# Fitting a nanobody to a Txe/YoeB toxin

The surface this nanobody covers runs from the target's N-terminus along its first strand and onto neighbouring helices, mixing hydrophobic side chains with polar and acidic ones. The target is a Txe/YoeB family addiction module toxin from Porphyromonas.

Target sequence: MFQILFSQRAESDYDFITKNWSQASVRKVIKLLTEIEQDPRVGTGKPEQLKHYKDKEIWSRRIDKKNRLIYSIDNDEVLVILISMIGHYADK

Starting nanobody: QVQLQESGGGLVQAGGSLRLSCTTSGFNVRRNVPSWFRQAPGEEREFVGAIGWLFGLTDYADSVKGRFTISRDNAKNTFYLQMNSLKTEDTAVYYCAAGKFSLLRPRSRSLYEYWGQGTQVTVSS

Backbone model:
Amino acid sequence: MFQILFSQRAESDYDFITKNWSQASVRKVIKLLTEIEQDPRVGTGKPEQLKHYKDKEIWSRRIDKKNRLIYSIDNDEVLVILISMIGHYADK
Amino acid sequence: QVQLQESGGGLVQAGGSLRLSCTTSGFNVRRNVPSWFRQAPGEEREFVGAIGWLFGLTDYADSVKGRFTISRDNAKNTFYLQMNSLKTEDTAVYYCAAGKFSLLRPRSRSLYEYWGQGTQVTVSS
């Protein structure tokens, strides 16, 4: 079971989502987070490892057409760091 | 190291209110979930409530829902337990605690690594 930590960006994204998105979409985000806590590599949202990062294991899960949950896995510390939830990673 | 210290306990009449404070040091707001537990004489320490650093996510024991509210002031490194409509059954030593975030088992004592020394709350009829 992995410990979940939020980056500042992920915290801001989550706050925006809870205030501005539908309840169904918020429940989907919470479901994805719950699955990541259990096993960060398996679950819904088409979990996909992003290959272009040398020093980090980074994954993506689909929230909807426009938005992805992006997170890193630290196996040594048994941690998941949530990076962002709004938009696509590296769009900025 | 994370350190926690409660204050604000005391004697209060049933139906009254009391606010407990938990002052923190070394607290990482991104890694530590603030919570309150309590222990009545002869009983095990029980979960009272936690405030998630995920905004709007709170969890309260059924026995205190609607009467107790946890809040946080990150600028003061302090979180609070506001207790309203107190009952004699609320008499206990109250502990603040800091633990790991969990959606699967948010009430598990094993997630809470850091504890205060406790403050006595006594509710008289």

All structures and outcomes here come from computation, not experiment. Numbering is sequential along each chain, not an antibody scheme. Substitutions are always in the binder's three binding loops (CDRs), and each variant is compared with the baseline, the best design so far.

## The loops over the strand and helices

What happens on changing phenylalanine 55 to leucine in CDR2 and leucine 104 to asparagine in CDR3? The variant ranks worse. Phe55 only grazes target Asp15, but Leu104 lies against target Met1, Thr34, Glu37 and Gln38. A polar amide may fit there poorly, though the variant has no reliable pose to show it.

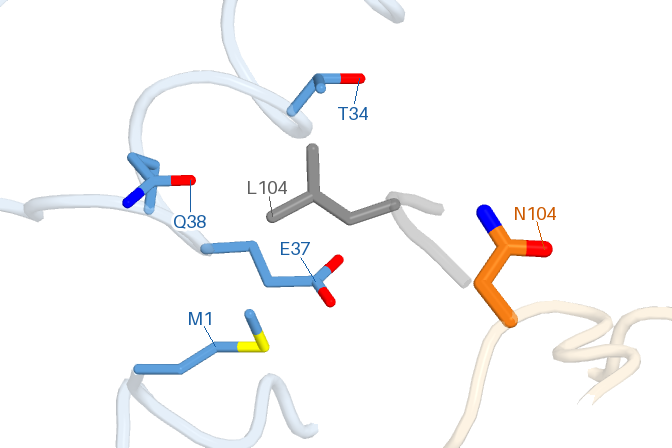
Leucine 104 to asparagine on the baseline pose, with the old side chain gray, the new orange, and target Met1, Thr34, Glu37 and Gln38 blue. These views use one predicted model apiece and draw its polar contacts as dashes; only those that persist from model to model count as bonds in the text.

How does phenylalanine 55 to leucine fare with proline 106 to arginine in CDR3? It scores below the baseline. Pro106 has no lasting target contact and the variant's placement is uncertain, so contacts offer little explanation.

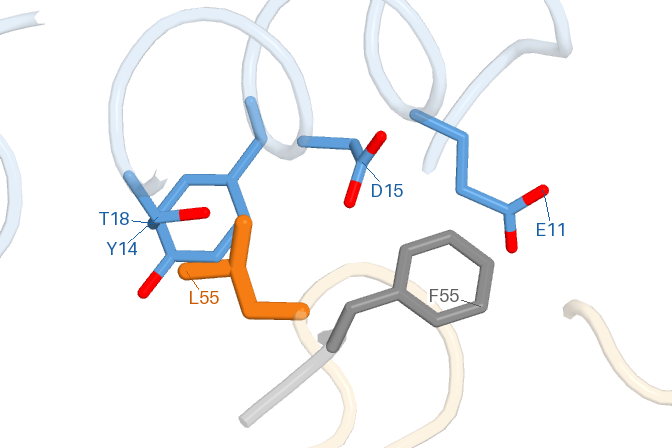
Phenylalanine 55 to leucine, overlaid near target Tyr14 and Asp15.

And phenylalanine 55 to leucine with arginine 109 to proline in CDR3? This pair is predicted to be harmful. Arg109 makes no steady contact, and without a dependable new pose the cause stays open.

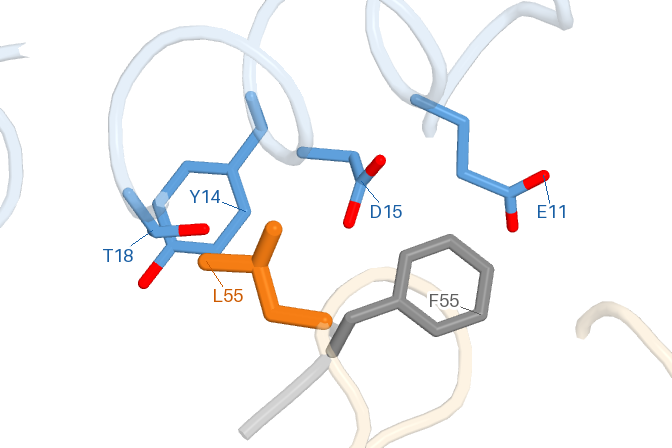
Phenylalanine 55 to leucine, overlaid beside target Glu11, Tyr14, Asp15 and Thr18.

What about arginine 31 to glutamine in CDR1, with leucine 104 to asparagine? The result ranks worse. Arg31's packing against target Leu5 and Leu104's hydrophobic contacts are both at risk, but the variant cannot be placed reliably.

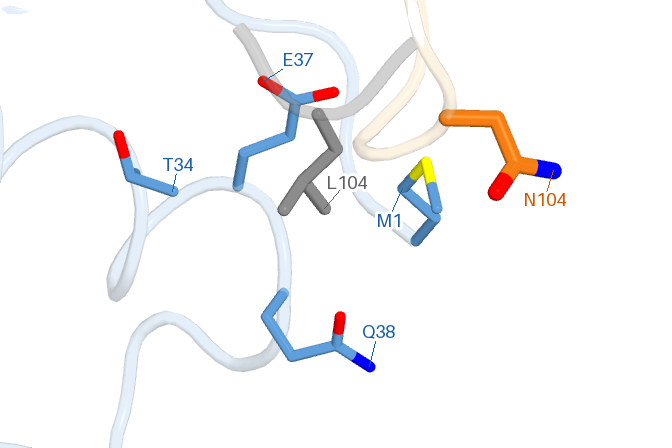
Leucine 104 to asparagine, overlaid among target Met1, Thr34, Glu37 and Gln38.

What follows from lysine 100 to threonine and phenylalanine 101 to tyrosine in CDR3? The variant scores below the baseline. The original residues rest on the target's strand, at Gln3 and Ile4 respectively. A shorter side chain or an added hydroxyl could disturb that fit, though the new pose is uncertain.

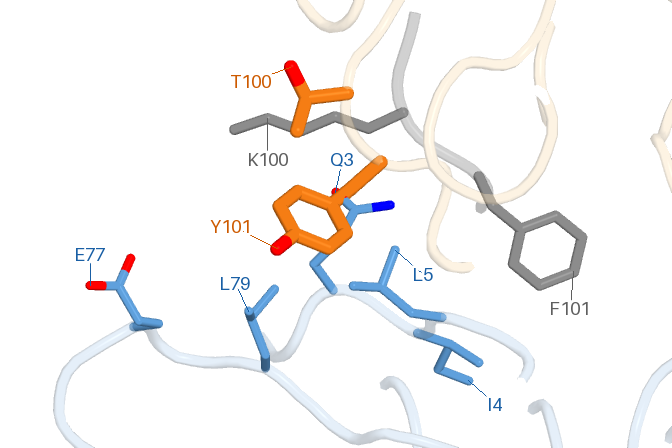
Lysine 100 to threonine and phenylalanine 101 to tyrosine, overlaid along target Gln3, Ile4 and Leu5.

How do arginine 31 to tyrosine and, in CDR2, leucine 57 to isoleucine compare? They rank worse. Arg31 leans on target Leu5, while Leu57 brushes target Tyr14 and Ile30. No trustworthy pose shows whether the ring or the altered branching matters.

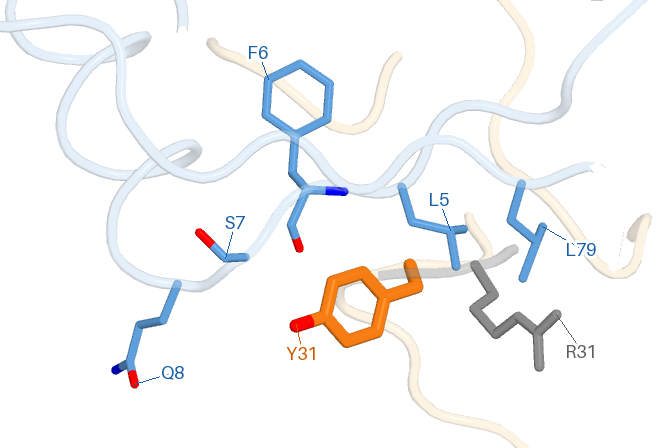
Arginine 31 to tyrosine, overlaid near target Leu5, Phe6 and Gln8.

What if arginine 31 to alanine accompanies arginine 105 to serine in CDR3? The combination is predicted to be harmful. The long arginines reach target Leu5 and Met1 respectively, and short replacements probably fall short, although their placement is unclear.

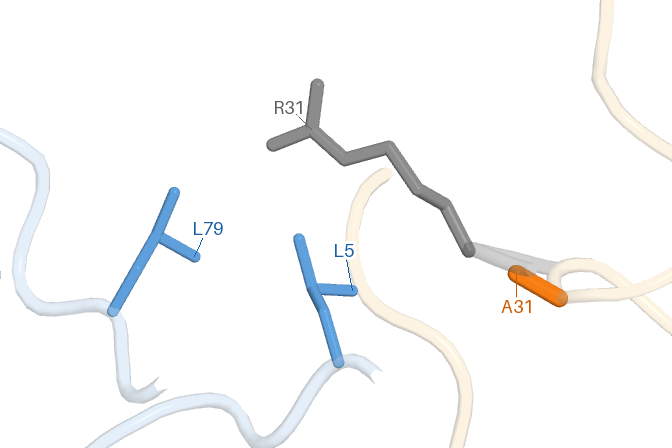
Arginine 31 to alanine, overlaid near target Leu5 and Leu79.

Where do lysine 100 to glutamine and leucine 103 to tryptophan, both in CDR3, leave the design? It scores below the baseline, without a convincing pose. Lys100 meets target Gln3, and Leu103 fits against Leu33 and Thr34 on a target helix, where tryptophan may be too bulky.

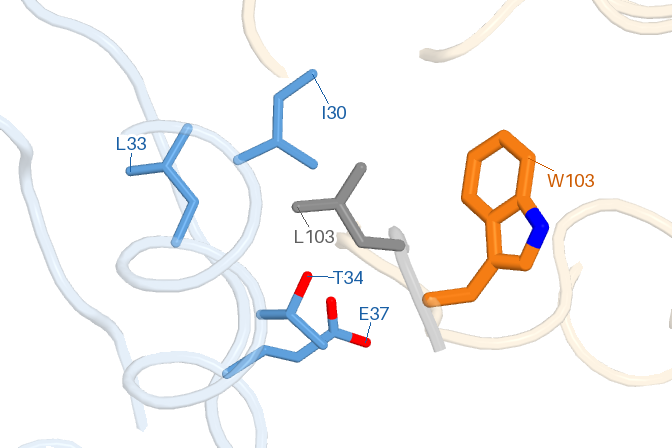
Leucine 103 to tryptophan, overlaid against target Leu33, Thr34 and Glu37.

## CDR2, CDR3 and the helical face

What comes of glycine 52 to phenylalanine in CDR2 and proline 106 to tyrosine? The variant ranks better and becomes the baseline. Neither position touches the target steadily, before or after. Instead the pose shifts: binder Arg30 now meets target Glu11, and binder Phe55 settles against target Tyr14 and Ile30. The benefit seems indirect, perhaps through loop shape, and cannot be assigned to either substitution alone.

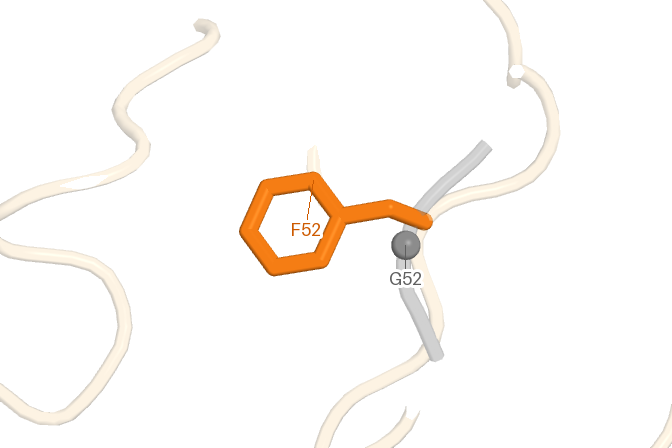
Glycine 52 to phenylalanine, with the old binder laid onto the new pose and no target residue near enough to draw.

From here, what do phenylalanine 55 to glycine and phenylalanine 101 to glutamate do? They score far below the baseline, with no reliable pose. Phe55 covers target Tyr14 and Ile30, and Phe101 covers target Ile4 and Phe6. Removing both rings and bringing a charge to hydrophobic surface plausibly explains the drop.

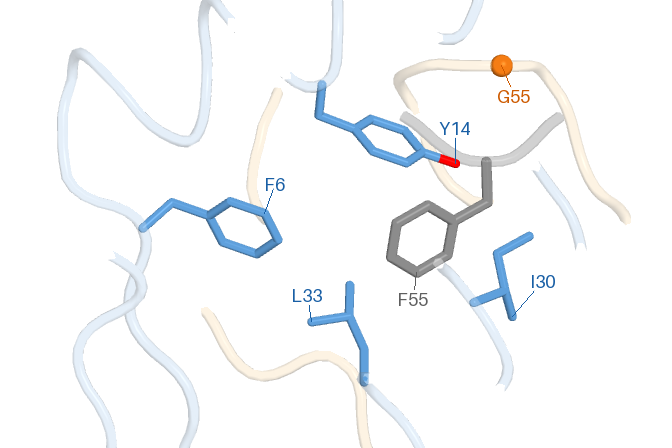
Phenylalanine 55 to glycine, overlaid near target Phe6, Tyr14, Ile30 and Leu33.

How about leucine 103 to tyrosine with leucine 104 to valine? This variant ranks far worse. Both leucines pack along the helix carrying target Thr34, and their backbones hydrogen-bond to target Glu37. The new pose is uncertain, but a larger ring beside a shorter, branched neighbour may spoil that fit.

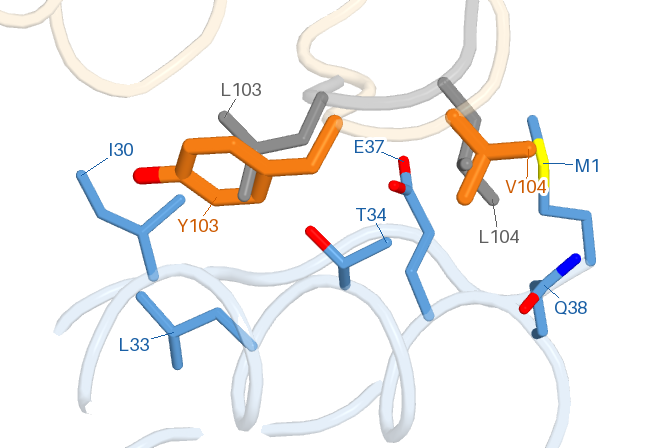
Leucine 103 to tyrosine and leucine 104 to valine, beside target Met1, Leu33, Thr34 and Glu37.

What do phenylalanine 55 to leucine and arginine 109 to proline do on this baseline? Now they are predicted to be helpful, and both are kept. Leu55 retains target Tyr14 and Ile30, adds target Phe6, and forms a backbone hydrogen bond to Tyr14. Binder Leu54 trades target Tyr14 for Glu11, binder Arg30 stops packing on that glutamate, and Pro109 makes no steady contact. The same pair ranks worse on the starting design, so its value seems to depend on the shifted pose.

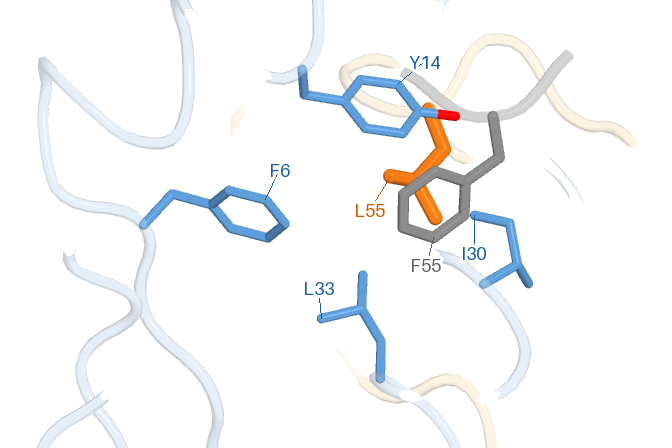
Phenylalanine 55 to leucine, among target Phe6, Tyr14, Ile30 and Leu33.

What is the effect of leucine 104 to asparagine with arginine 105 to glycine? The variant scores below the baseline. Asn104 still touches target Met1 and Glu37 and hydrogen-bonds to the backbone of target Thr34, but loses target Gln38 and its own backbone bond to Glu37. Gly105 only skims Met1, where arginine packs, and Glu37. The new bond apparently does not repay these losses.

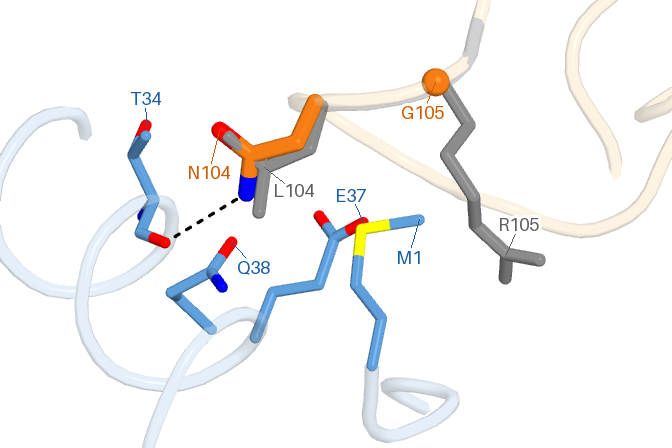
Leucine 104 to asparagine and arginine 105 to glycine, beside target Met1, Thr34, Glu37 and Gln38.

## Around the target's acidic side chains

How do arginine 30 to histidine in CDR1 and leucine 103 to valine fare? They rank far worse, and no dependable pose emerges. Arg30 forms a salt bridge with target Glu11, which mostly neutral histidine is unlikely to keep, while valine may not reach target Leu33 and Thr34. Either could contribute.

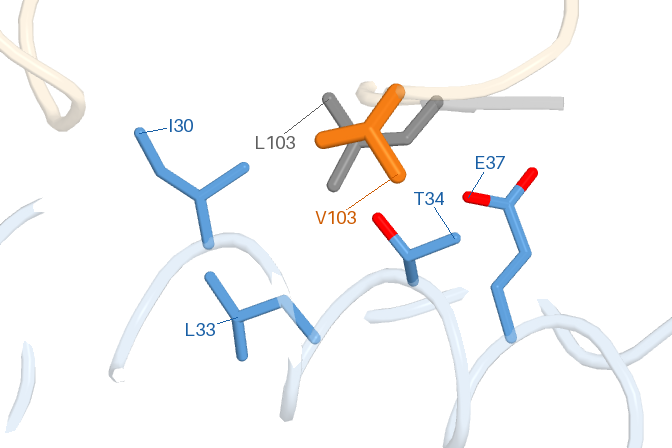
Leucine 103 to valine, near target Ile30, Leu33, Thr34 and Glu37.

What if arginine 31 to glutamine comes with proline 34 to leucine, also in CDR1? The variant scores above the baseline and replaces it. Arg31 by now only brushes target Phe6 and Glu11, whereas Gln31 packs against Phe6 and hydrogen-bonds to its backbone and to Glu11. An amide both donates and accepts hydrogen bonds, which may suit this strand edge. Position 34 has no steady contact either way, but could alter the loop's shape.

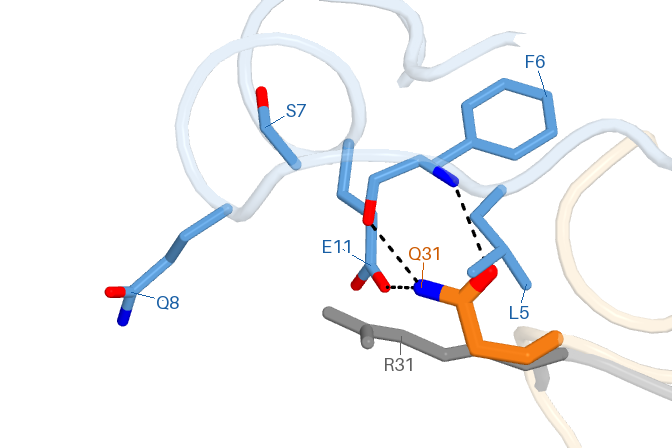
Arginine 31 to glutamine, beside target Leu5, Phe6 and Glu11.

In CDR3, what results from serine 102 to asparagine and leucine 103 to histidine? The pair is predicted to be very harmful. Ser102's side chain and Leu103's backbone both hydrogen-bond to target Glu37. The variant's placement is doubtful, but asparagine may upset this geometry, and polar histidine may sit poorly on target Leu33.

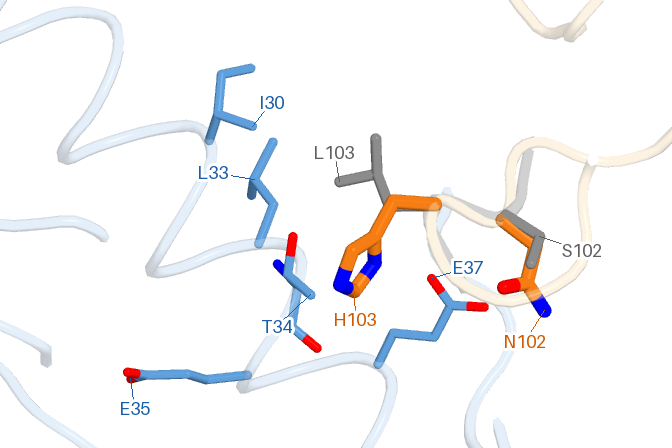
Serine 102 to asparagine and leucine 103 to histidine, overlaid near target Leu33, Thr34 and Glu37.

And serine 102 to lysine with leucine 104 to threonine? The design ranks far worse. Lys102 bonds to the backbone of target Phe2 but merely rests against target Glu37, losing serine's hydrogen bond. Thr104 keeps target Met1 and the backbone bond to Glu37, and adds a side-chain bond there, yet gives up target Thr34 and Gln38. New polar contacts seem a poor trade for the original fit.

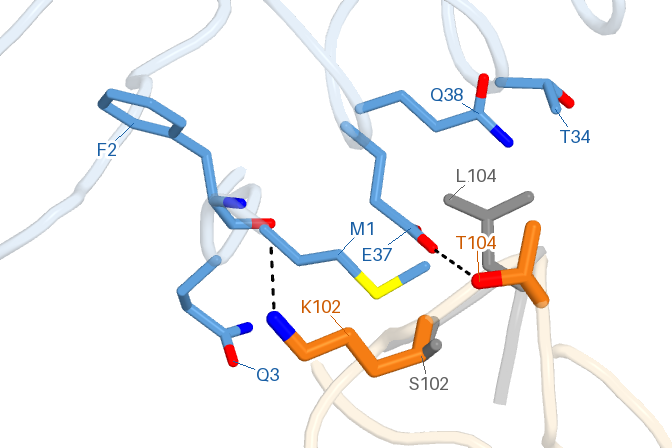
Serine 102 to lysine and leucine 104 to threonine, beside target Met1, Phe2, Thr34 and Glu37.

What about arginine 30 to serine with leucine 54 to isoleucine in CDR2? These are predicted to be harmless, ranking about level, and the baseline stays. Ile54 touches target Phe6 and Glu11 as leucine does. Ser30 forfeits salt bridges with target Glu11 and Asp15, and binder Gln31 loses its bond to Glu11, while binder Leu55 gains packing on Phe6. The salt bridges may be dispensable, or their loss offset.

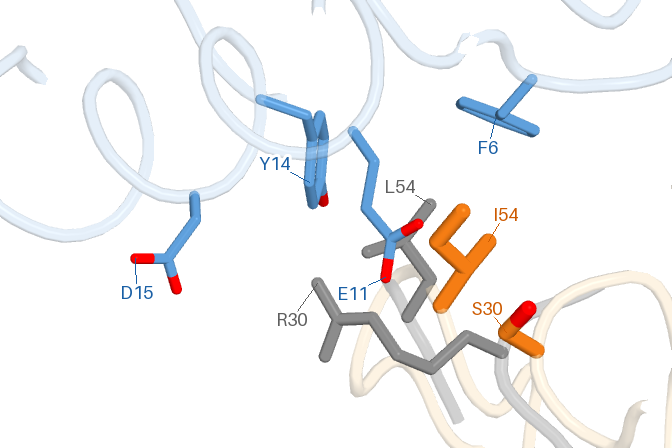
Arginine 30 to serine and leucine 54 to isoleucine, near target Phe6, Glu11, Tyr14 and Asp15.

## The whole interface

The best design carries Gln31, Leu34, Phe52, Leu55, Tyr106 and Pro109. It ranks far better than the start, and its interface is predicted with confidence.

Final nanobody: QVQLQESGGGLVQAGGSLRLSCTTSGFNVRQNVLSWFRQAPGEEREFVGAIFWLLGLTDYADSVKGRFTISRDNAKNTFYLQMNSLKTEDTAVYYCAAGKFSLLRYRSPSLYEYWGQGTQVTVSS

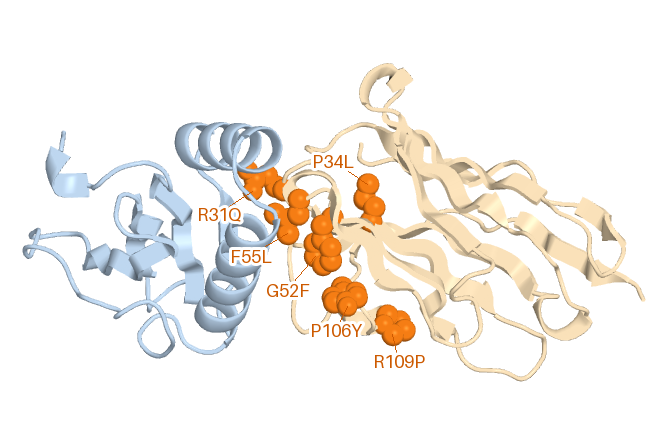
The final complex, with the target pale blue, the binder pale orange and side chains that differ from the start as orange spheres.

The predictions favor a closely fitted CDR3: Lys100 and Phe101 along the target's strand, small Ser102 bonded to target Glu37, Leu103 and Leu104 against the helix with their backbones holding that same glutamate, and Arg105 on target Met1. In CDR2 they favor aliphatic side chains at 54 and 55, over target Phe6 and Tyr14, with Leu55 favored only once binder Phe52 and Tyr106 are present. In CDR1 they favor an amide at 31, alongside Leu34, while a positive charge at 30 appears optional.

Because substitutions come in pairs, these individual preferences remain inferences. The predictions weigh most against resizing binder positions 102 to 104, making their leucines polar, or stripping hydrophobic side chains from binder positions 55 and 101 together.